# Designing a minibinder for HypA

How can one small protein satisfy a surface that is oily in some places, charged in others and edged with backbone groups that need hydrogen bonds? That is the problem posed by this site on the hydrogenase maturation factor HypA from Sulfobacillus. Nonpolar side chains gain from being covered, while polar groups need partners to replace the water they lose.

The target sequence is: MHEAGLMASVLEIIDQSRVENNIRRVTEITLKVGVLNGALPDALQFAFDALRSEYAWLDASSVLRIESVPAILLCFECHYQGPGSEMTCPACQSVLTQLIQGEEFDIVGFDGEVDESSKDRSLYESLGRGGQ

The 72-residue binder starts as: QVRVEFHLGGEYPEEEFYASKKERKEIVKEARKLSGKEKKKLARKIRRKYREKRKKYYLKKLLQALGVVVNQ

Here is the predicted structure of the unmutated complex.
Amino acid sequence: MHEAGLMASVLEIIDQSRVENNIRRVTEITLKVGVLNGALPDALQFAFDALRSEYAWLDASSVLRIESVPAILLCFECHYQGPGSEMTCPACQSVLTQLIQGEEFDIVGFDGEVDESSKDRSLYESLGRGGQ
Amino acid sequence: QVRVEFHLGGEYPEEEFYASKKERKEIVKEARKLSGKEKKKLARKIRRKYREKRKKYYLKKLLQALGVVVNQ
Repeated sequence: MHEAGLMASVLEIIDQSRVENNIRRVTEITLKVGVLNGALPDALQFAFDALRSEYAWLDASSVLRIESVPAILLCFECHYQGPGSEMTCPACQSVLTQLIQGEEFDIVGFDGEVDESSKDRSLYESLGRGGQ
Repeated sequence: QVRVEFHLGGEYPEEEFYASKKERKEIVKEARKLSGKEKKKLARKIRRKYREKRKKYYLKKLLQALGVVVNQ
């Protein structure tokens, strides 16, 4: 399943980042998915639920939150900006338009718990979180 | 509890992601010379161009997670 491969890639990214940030358990993952992206939220959720047991840093209480991003159309001619997923501007019928929102697939972030067994080491590195 | 956030598109400026204000004006000017069919074809071409740019950006982010070295 296409969404299963995407989710596995997402979880590998999260895994690398959580290790870098000394996070032993991830409690919430947030994705941003455009309604026109093609990746189906229900299928992504199903894949997450199926893959959850493969990762020691996830458990039954860990949550995947998917923020759906609606399609926003911009008309080049009349400057309409608002709902729309068709090529044609609903205000002036122009075909000179573009989607400025609605095709996203983005990992927004995650929440987690710091490794308890390394609390003393963590005190020395409390400001050590880098970009990557 | 700690929150980690990822940033979208640090290497893709907005004008490479979408047609810029200047580019949109130029497109409208050129489209005045076109028939309805020709205008529609141009519009589809522009949409495809920027859709492909956005798809490449998202793929690049996924490749980073798979251990494939990317510039950035």

All structures and binding effects described here come from computation, not measurement. Each step alters the parent sequence, meaning the best design so far, and is compared with it.

## 1. F6Y

What does a hydroxyl add to the binder's first strand? F6Y leaves computed binding about the same. Binder Phe6 lies among target Ile13, Ile14, Ile107 and Phe110, with its backbone bonded to Val108. Tyrosine keeps most of this and hydrogen-bonds to target Ser17, but loses Ile14, so gain and loss may cancel. The parent sequence stays.

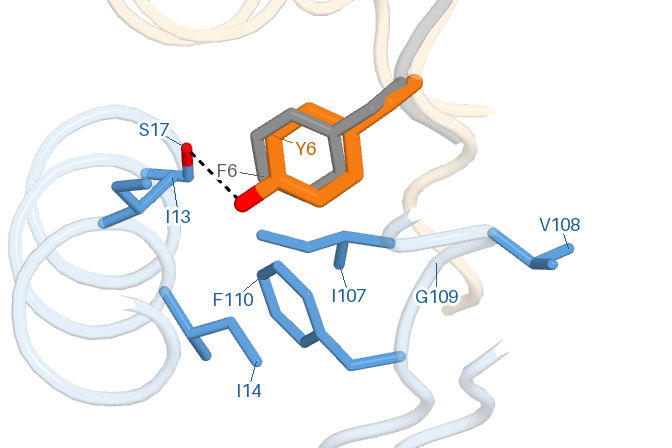
F6Y with target Ile13, Ser17 and Phe110, showing the old side chain in gray, the new one in orange and target residues in blue. Dashes in these pictures mark polar contacts in a single prediction; some don't hold up in repeat predictions, and the text doesn't count them.

## 2. K55M

Does trading charge for a nonpolar chain matter in the second helix? The predicted effect of K55M is neutral. Binder Lys55 has no steady partner, whereas methionine rests against target Glu103. An acidic residue probably offers it little hydrophobic reward, and lysine stays.

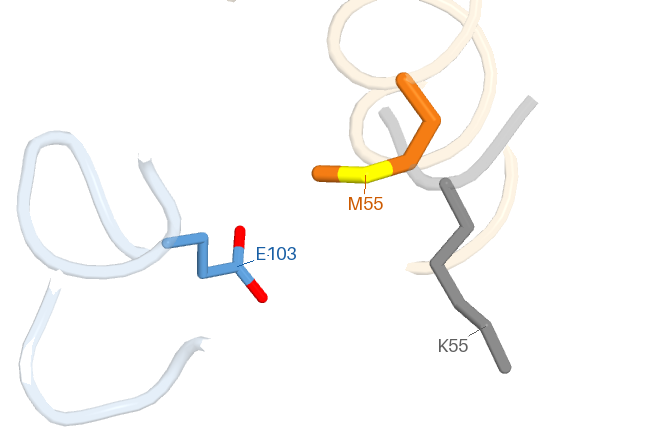
K55M beside target Glu103.

## 3. V2L

What about a longer side chain near the binder's N-terminus? With V2L, computed binding hardly moves. Like valine, leucine touches target Ile23 and Val114 and keeps the backbone hydrogen bond to Gly112. The extra carbon finds no new partner and is not kept.

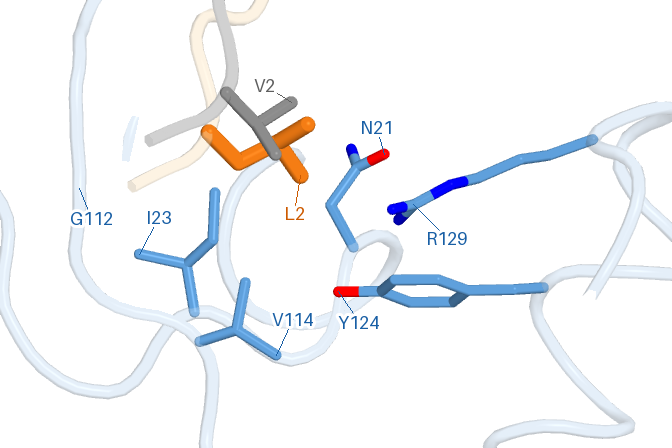
V2L with target Ile23, Gly112, Val114 and their neighbors.

## 4. V2I

Does isoleucine, branched like valine, behave differently? V2I is also predicted to leave binding essentially unchanged. The local contacts persist, though binder Arg47 loses a distant hydrogen bond to target Thr97. Position 2 seems to accept any of these aliphatic residues, and valine remains.

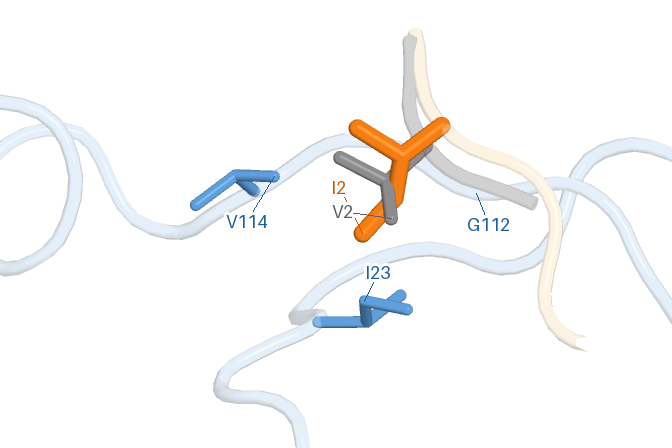
V2I with target Ile23, Gly112 and Val114.

## 5. R3E/K39R/A43I/R47L

What happens when the first strand and second helix change together? R3E/K39R/A43I/R47L is predicted to destabilize the complex greatly. No reliable bound arrangement emerges, so only the old contacts can guide us.

Binder Arg3 forms a salt bridge with target Asp111, which glutamate might repel. Binder Lys39 and Ala43 both lie against target Val95, where added bulk could crowd. Leucine cannot reproduce the side-chain hydrogen bonds that binder Arg47 makes to target Thr97 and the Glu86 backbone. Blame cannot be assigned to one replacement, and the set is dropped.

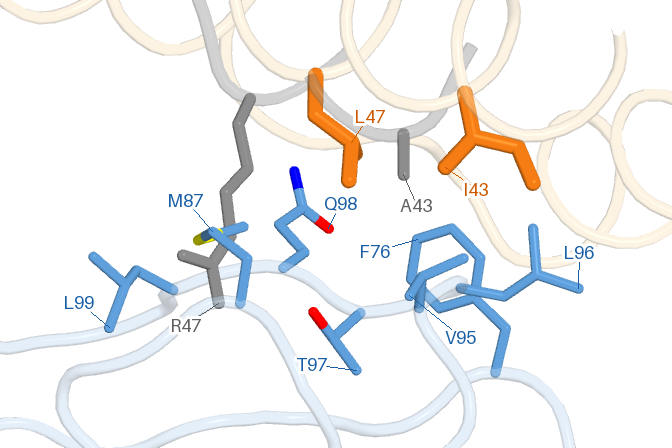
R47L and A43I with target Met87, Val95 and Thr97.

## 6. Q64L

Can a more hydrophobic end to the second helix make a difference? Q64L has little predicted effect. Neither glutamine nor leucine holds a steady contact with HypA. A few contacts fade elsewhere, including binder Ala31 with target Leu96, without an evident cost. The parent sequence is retained.

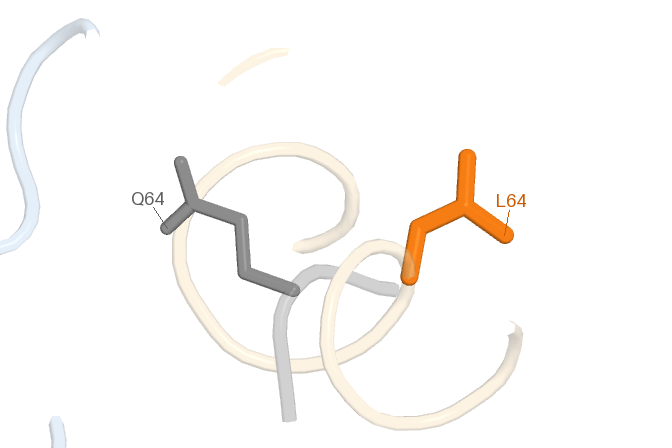
Q64L, with the old binder overlaid on the new pose and no target residue near enough to draw.

## 7. Y58F

How much does this helical tyrosine's hydroxyl matter? Computed binding stays roughly level with Y58F. The binder's ring exchanges contact with target Glu104 for Phe105. An aromatic neighbor should suit phenylalanine, but binder Arg44 and Arg47 each lose an interaction, perhaps offsetting any benefit. Tyrosine stays.

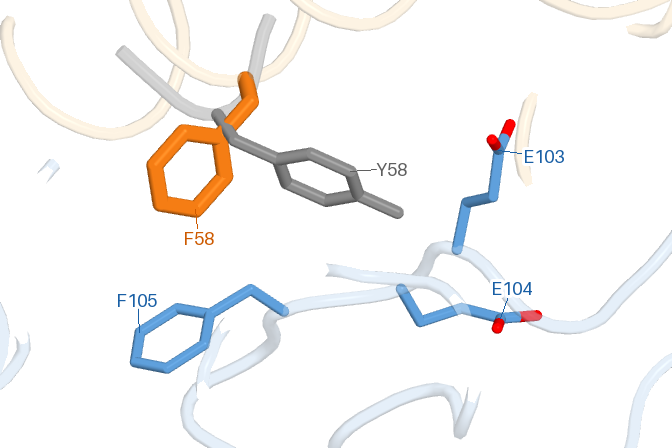
Y58F with target Glu103, Glu104 and Phe105.

## 8. Q64A

And if binder Gln64 shrinks instead? The predicted effect of Q64A is negligible. Alanine favors helices but, like glutamine and leucine, has no lasting target partner here. That probably explains the position's indifference, and the replacement is set aside.

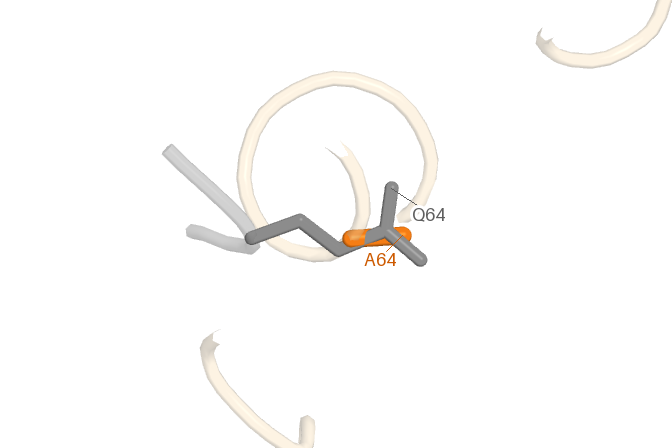
Q64A, with the old binder superimposed on the new pose and no target residue within drawing range.

## 9. K40V

Could a short, branched residue stand in for binder Lys40? K40V is predicted to neither strengthen nor weaken binding appreciably. Both side chains touch target Val95, suggesting that lysine's hydrocarbon stem already does what valine can. The parent sequence again stays.

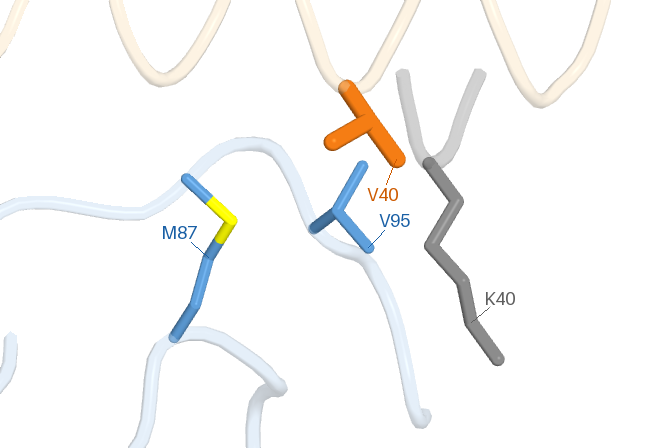
K40V with target Met87 and Val95.

## 10. F6Y/I46M/K61R/G67P

What follows from replacements spread across both strands and the second helix? F6Y/I46M/K61R/G67P is predicted to strengthen binding greatly, and it becomes the parent sequence.

On the binder, Tyr6 again hydrogen-bonds to target Ser17. Met46 reaches target Phe76, which isoleucine does not steadily touch, and its flexible, sulfur-containing chain suits an aromatic ring. Arg61 preserves lysine's salt bridge with target Asp106. Pro67 meets target Ser17 where glycine has no partner, and may also stiffen the backbone.

Elsewhere, binder Lys39 gains a salt bridge to target Glu77 and Arg47 bonds to the Val95 backbone, while some nonpolar contacts lapse. F6Y alone is neutral, so the gain seems to need at least one of its companions, but none is isolated.

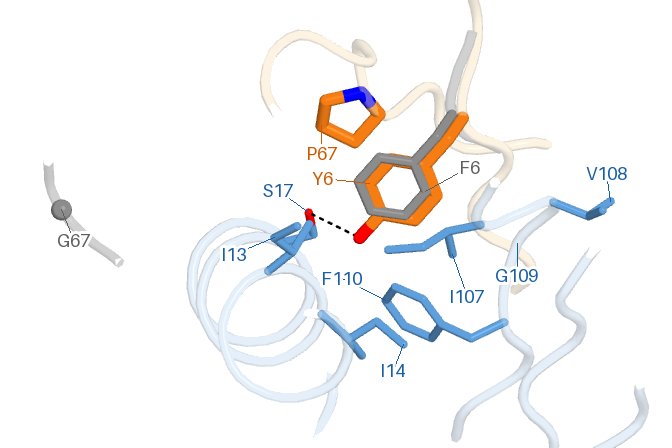
F6Y and G67P with target Ile13, Ser17, Ile107 and Phe110.

## 11. R47Q

Does binder position 47 need its charge? With R47Q, computed binding goes up, and the replacement is carried forward. Arginine lies against target Met87 and hydrogen-bonds to the Val95 backbone. Glutamine keeps these interactions and adds bonds to Thr97, including its backbone. A shorter amide that both donates and accepts hydrogen bonds plausibly fits this uncharged patch better. Binder Ala31 also regains target Leu96, while Ile27 loosens from Phe76.

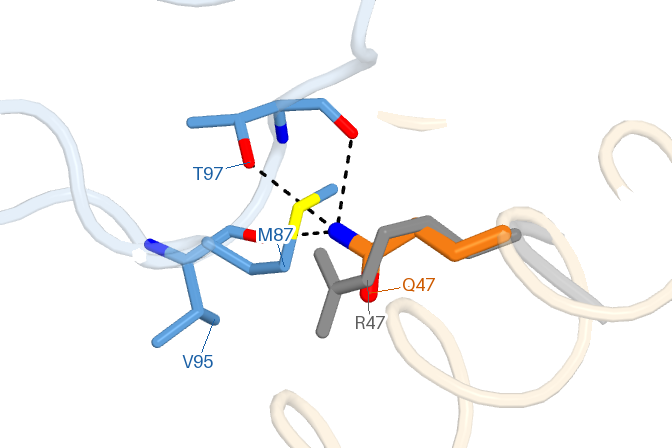
R47Q with target Met87, Val95 and Thr97.

## 12. Y6K/R24K/L62H/L63F

How does the complex respond when polar and nonpolar residues are redistributed? Y6K/R24K/L62H/L63F is predicted to weaken binding sharply and is discarded.

Binder Lys6 forms a salt bridge with target Asp106 but abandons tyrosine's contacts with Ile13, Ser17, Ile107 and Phe110. Binder His62 hydrogen-bonds to target Asp106 and the Phe105 backbone, giving up leucine's hold on Ile13 and Ile107. Binder Lys24 keeps target Phe76 but loses Leu74, while Phe63 settles against target Ser9 and Ile13. The new polar bonds probably cannot repay the lost hydrophobic cover, although the individual effects are unresolved.

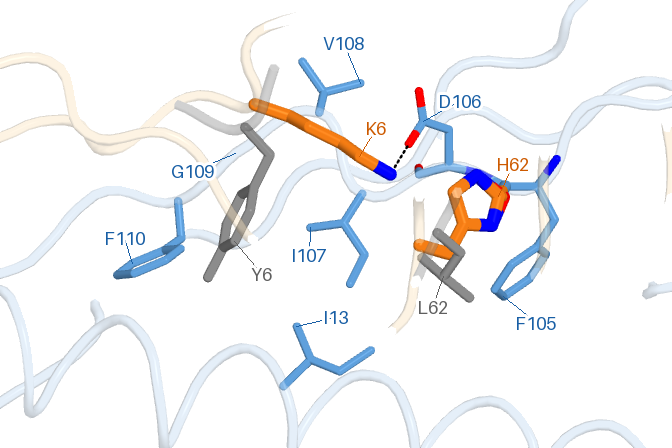
Y6K and L62H with target Ile13, Asp106, Ile107 and Phe110.

## 13. H7I/I27L/R32K/K41A

Must several simultaneous replacements have a large effect? H7I/I27L/R32K/K41A leaves computed binding much as it is. Binder positions 7, 32 and 41 lack steady target contacts before and after, and either residue at 27 only grazes target Phe76 and Leu96. Location seems to matter more than the number of changes. None is kept.

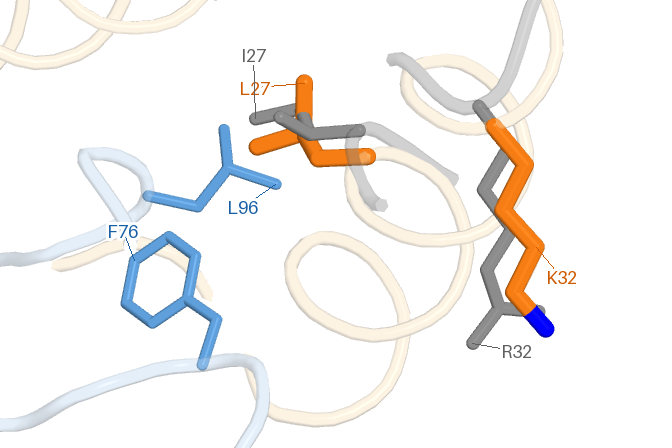
I27L and R32K with target Phe76 and Leu96.

## 14. K39R

Are lysine and arginine interchangeable at binder position 39? The predicted effect of K39R alone is about neutral. Arginine maintains the salt bridge to target Glu77 but loses lysine's contact with Val95 and Leu96. The shared positive charge may be what counts, and lysine stays.

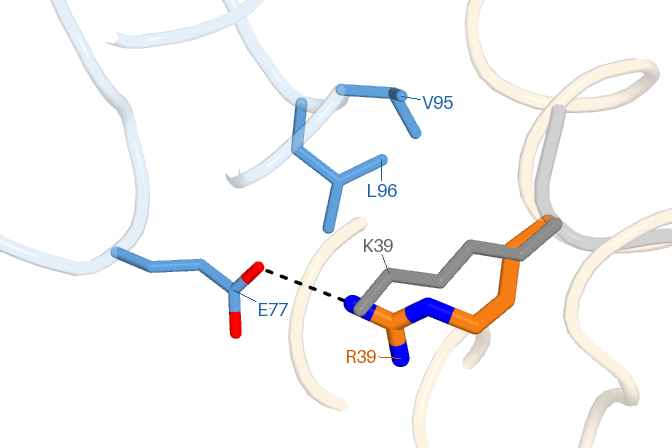
K39R with target Glu77, Val95 and Leu96.

## 15. L8P

What does proline do in the loop after the first strand? L8P is predicted to leave the complex about as stable. Neither binder residue engages HypA steadily, and the loop apparently accommodates the restricted backbone. The parent sequence is unchanged.

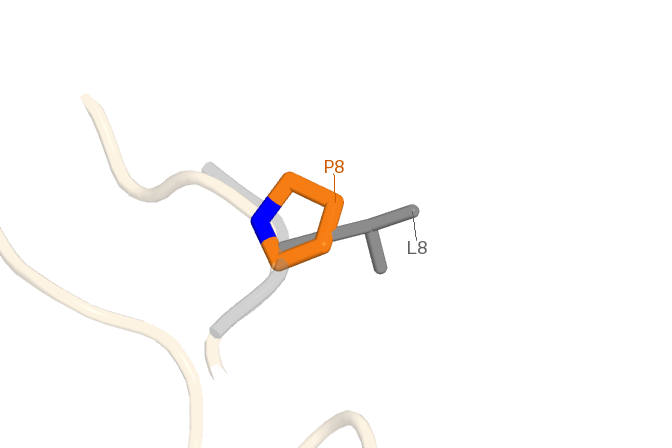
L8P, with no target residue close enough to show.

## 16. Y6W/R24F/K39R/Q72L

What comes of adding aromatic and hydrophobic bulk? With Y6W/R24F/K39R/Q72L, computed binding goes down steeply, and the set is not adopted.

Binder Trp6 retains tyrosine's nonpolar neighbors but loses the hydrogen bond to target Ser17. Binder Phe24 keeps target Phe76 and trades Leu74 for Leu96 and Thr97. Binder Arg39 now lacks the bridge to target Glu77, and Leu72 cannot make glutamine's hydrogen bond to Asp111. Binder Val28 and Met46 also lose target Phe76, and Pro67 loses Ser17. The bulkier rings may displace their neighbors, but no single cause is established.

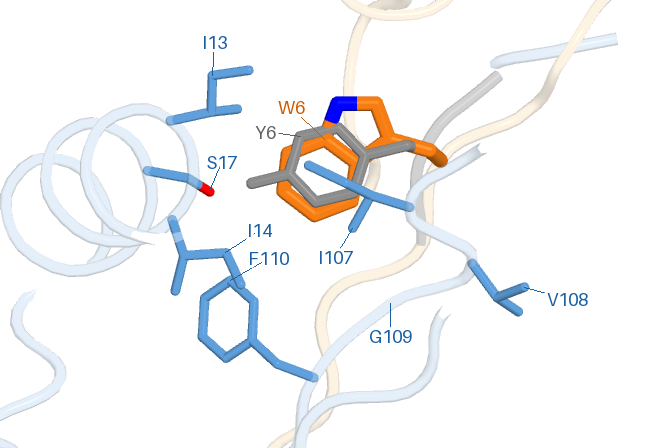
Y6W with target Ile13, Ser17, Ile107 and Phe110.

## What HypA wants from a binder

The best design comes from step 11 and carries F6Y/I46M/R47Q/K61R/G67P. Its modelled interface is confident, and it is predicted to bind much more strongly than the starting design.

Its sequence is: QVRVEYHLGGEYPEEEFYASKKERKEIVKEARKLSGKEKKKLARKMQRKYREKRKKYYLKRLLQALPVVVNQ

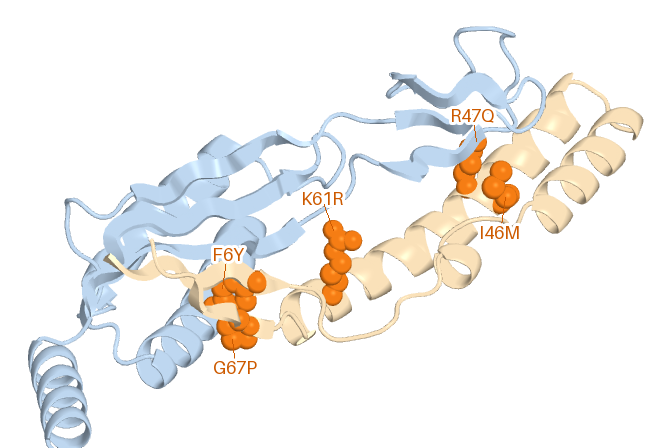
The final complex, with the target in pale blue, the binder in pale orange and side chains that differ from the start as orange spheres.

The predictions favor a binder strand whose positions 2, 4 and 6 pair with the backbone of target Gly112, Phe110 and Val108. An aliphatic residue suits position 2, and phenylalanine or tyrosine suits position 6. Together with binder Leu62, that ring covers target Ile13 and Ile107.

Across the site, the favored design surrounds target Phe76 with binder Arg24, Val28 and Met46, and rests Tyr18 against target Gln98 and Ile100. Glutamine is preferred to arginine at binder position 47, the clearest single-replacement gain. Basic binder residues meet the target's acids: Arg3 with Asp111, Lys39 with Glu77, Arg51 and Arg54 with Glu103, and Arg61 with Asp106.

The predictions argue against combinations that put polar residues on the hydrophobic patch, introduce large rings at positions 6 and 24, or strip established polar partners, though these warnings all rest on grouped replacements. Changes at positions without steady target contact offer little expected gain unless, as Met46 and Pro67 may, they reach a suitable new partner.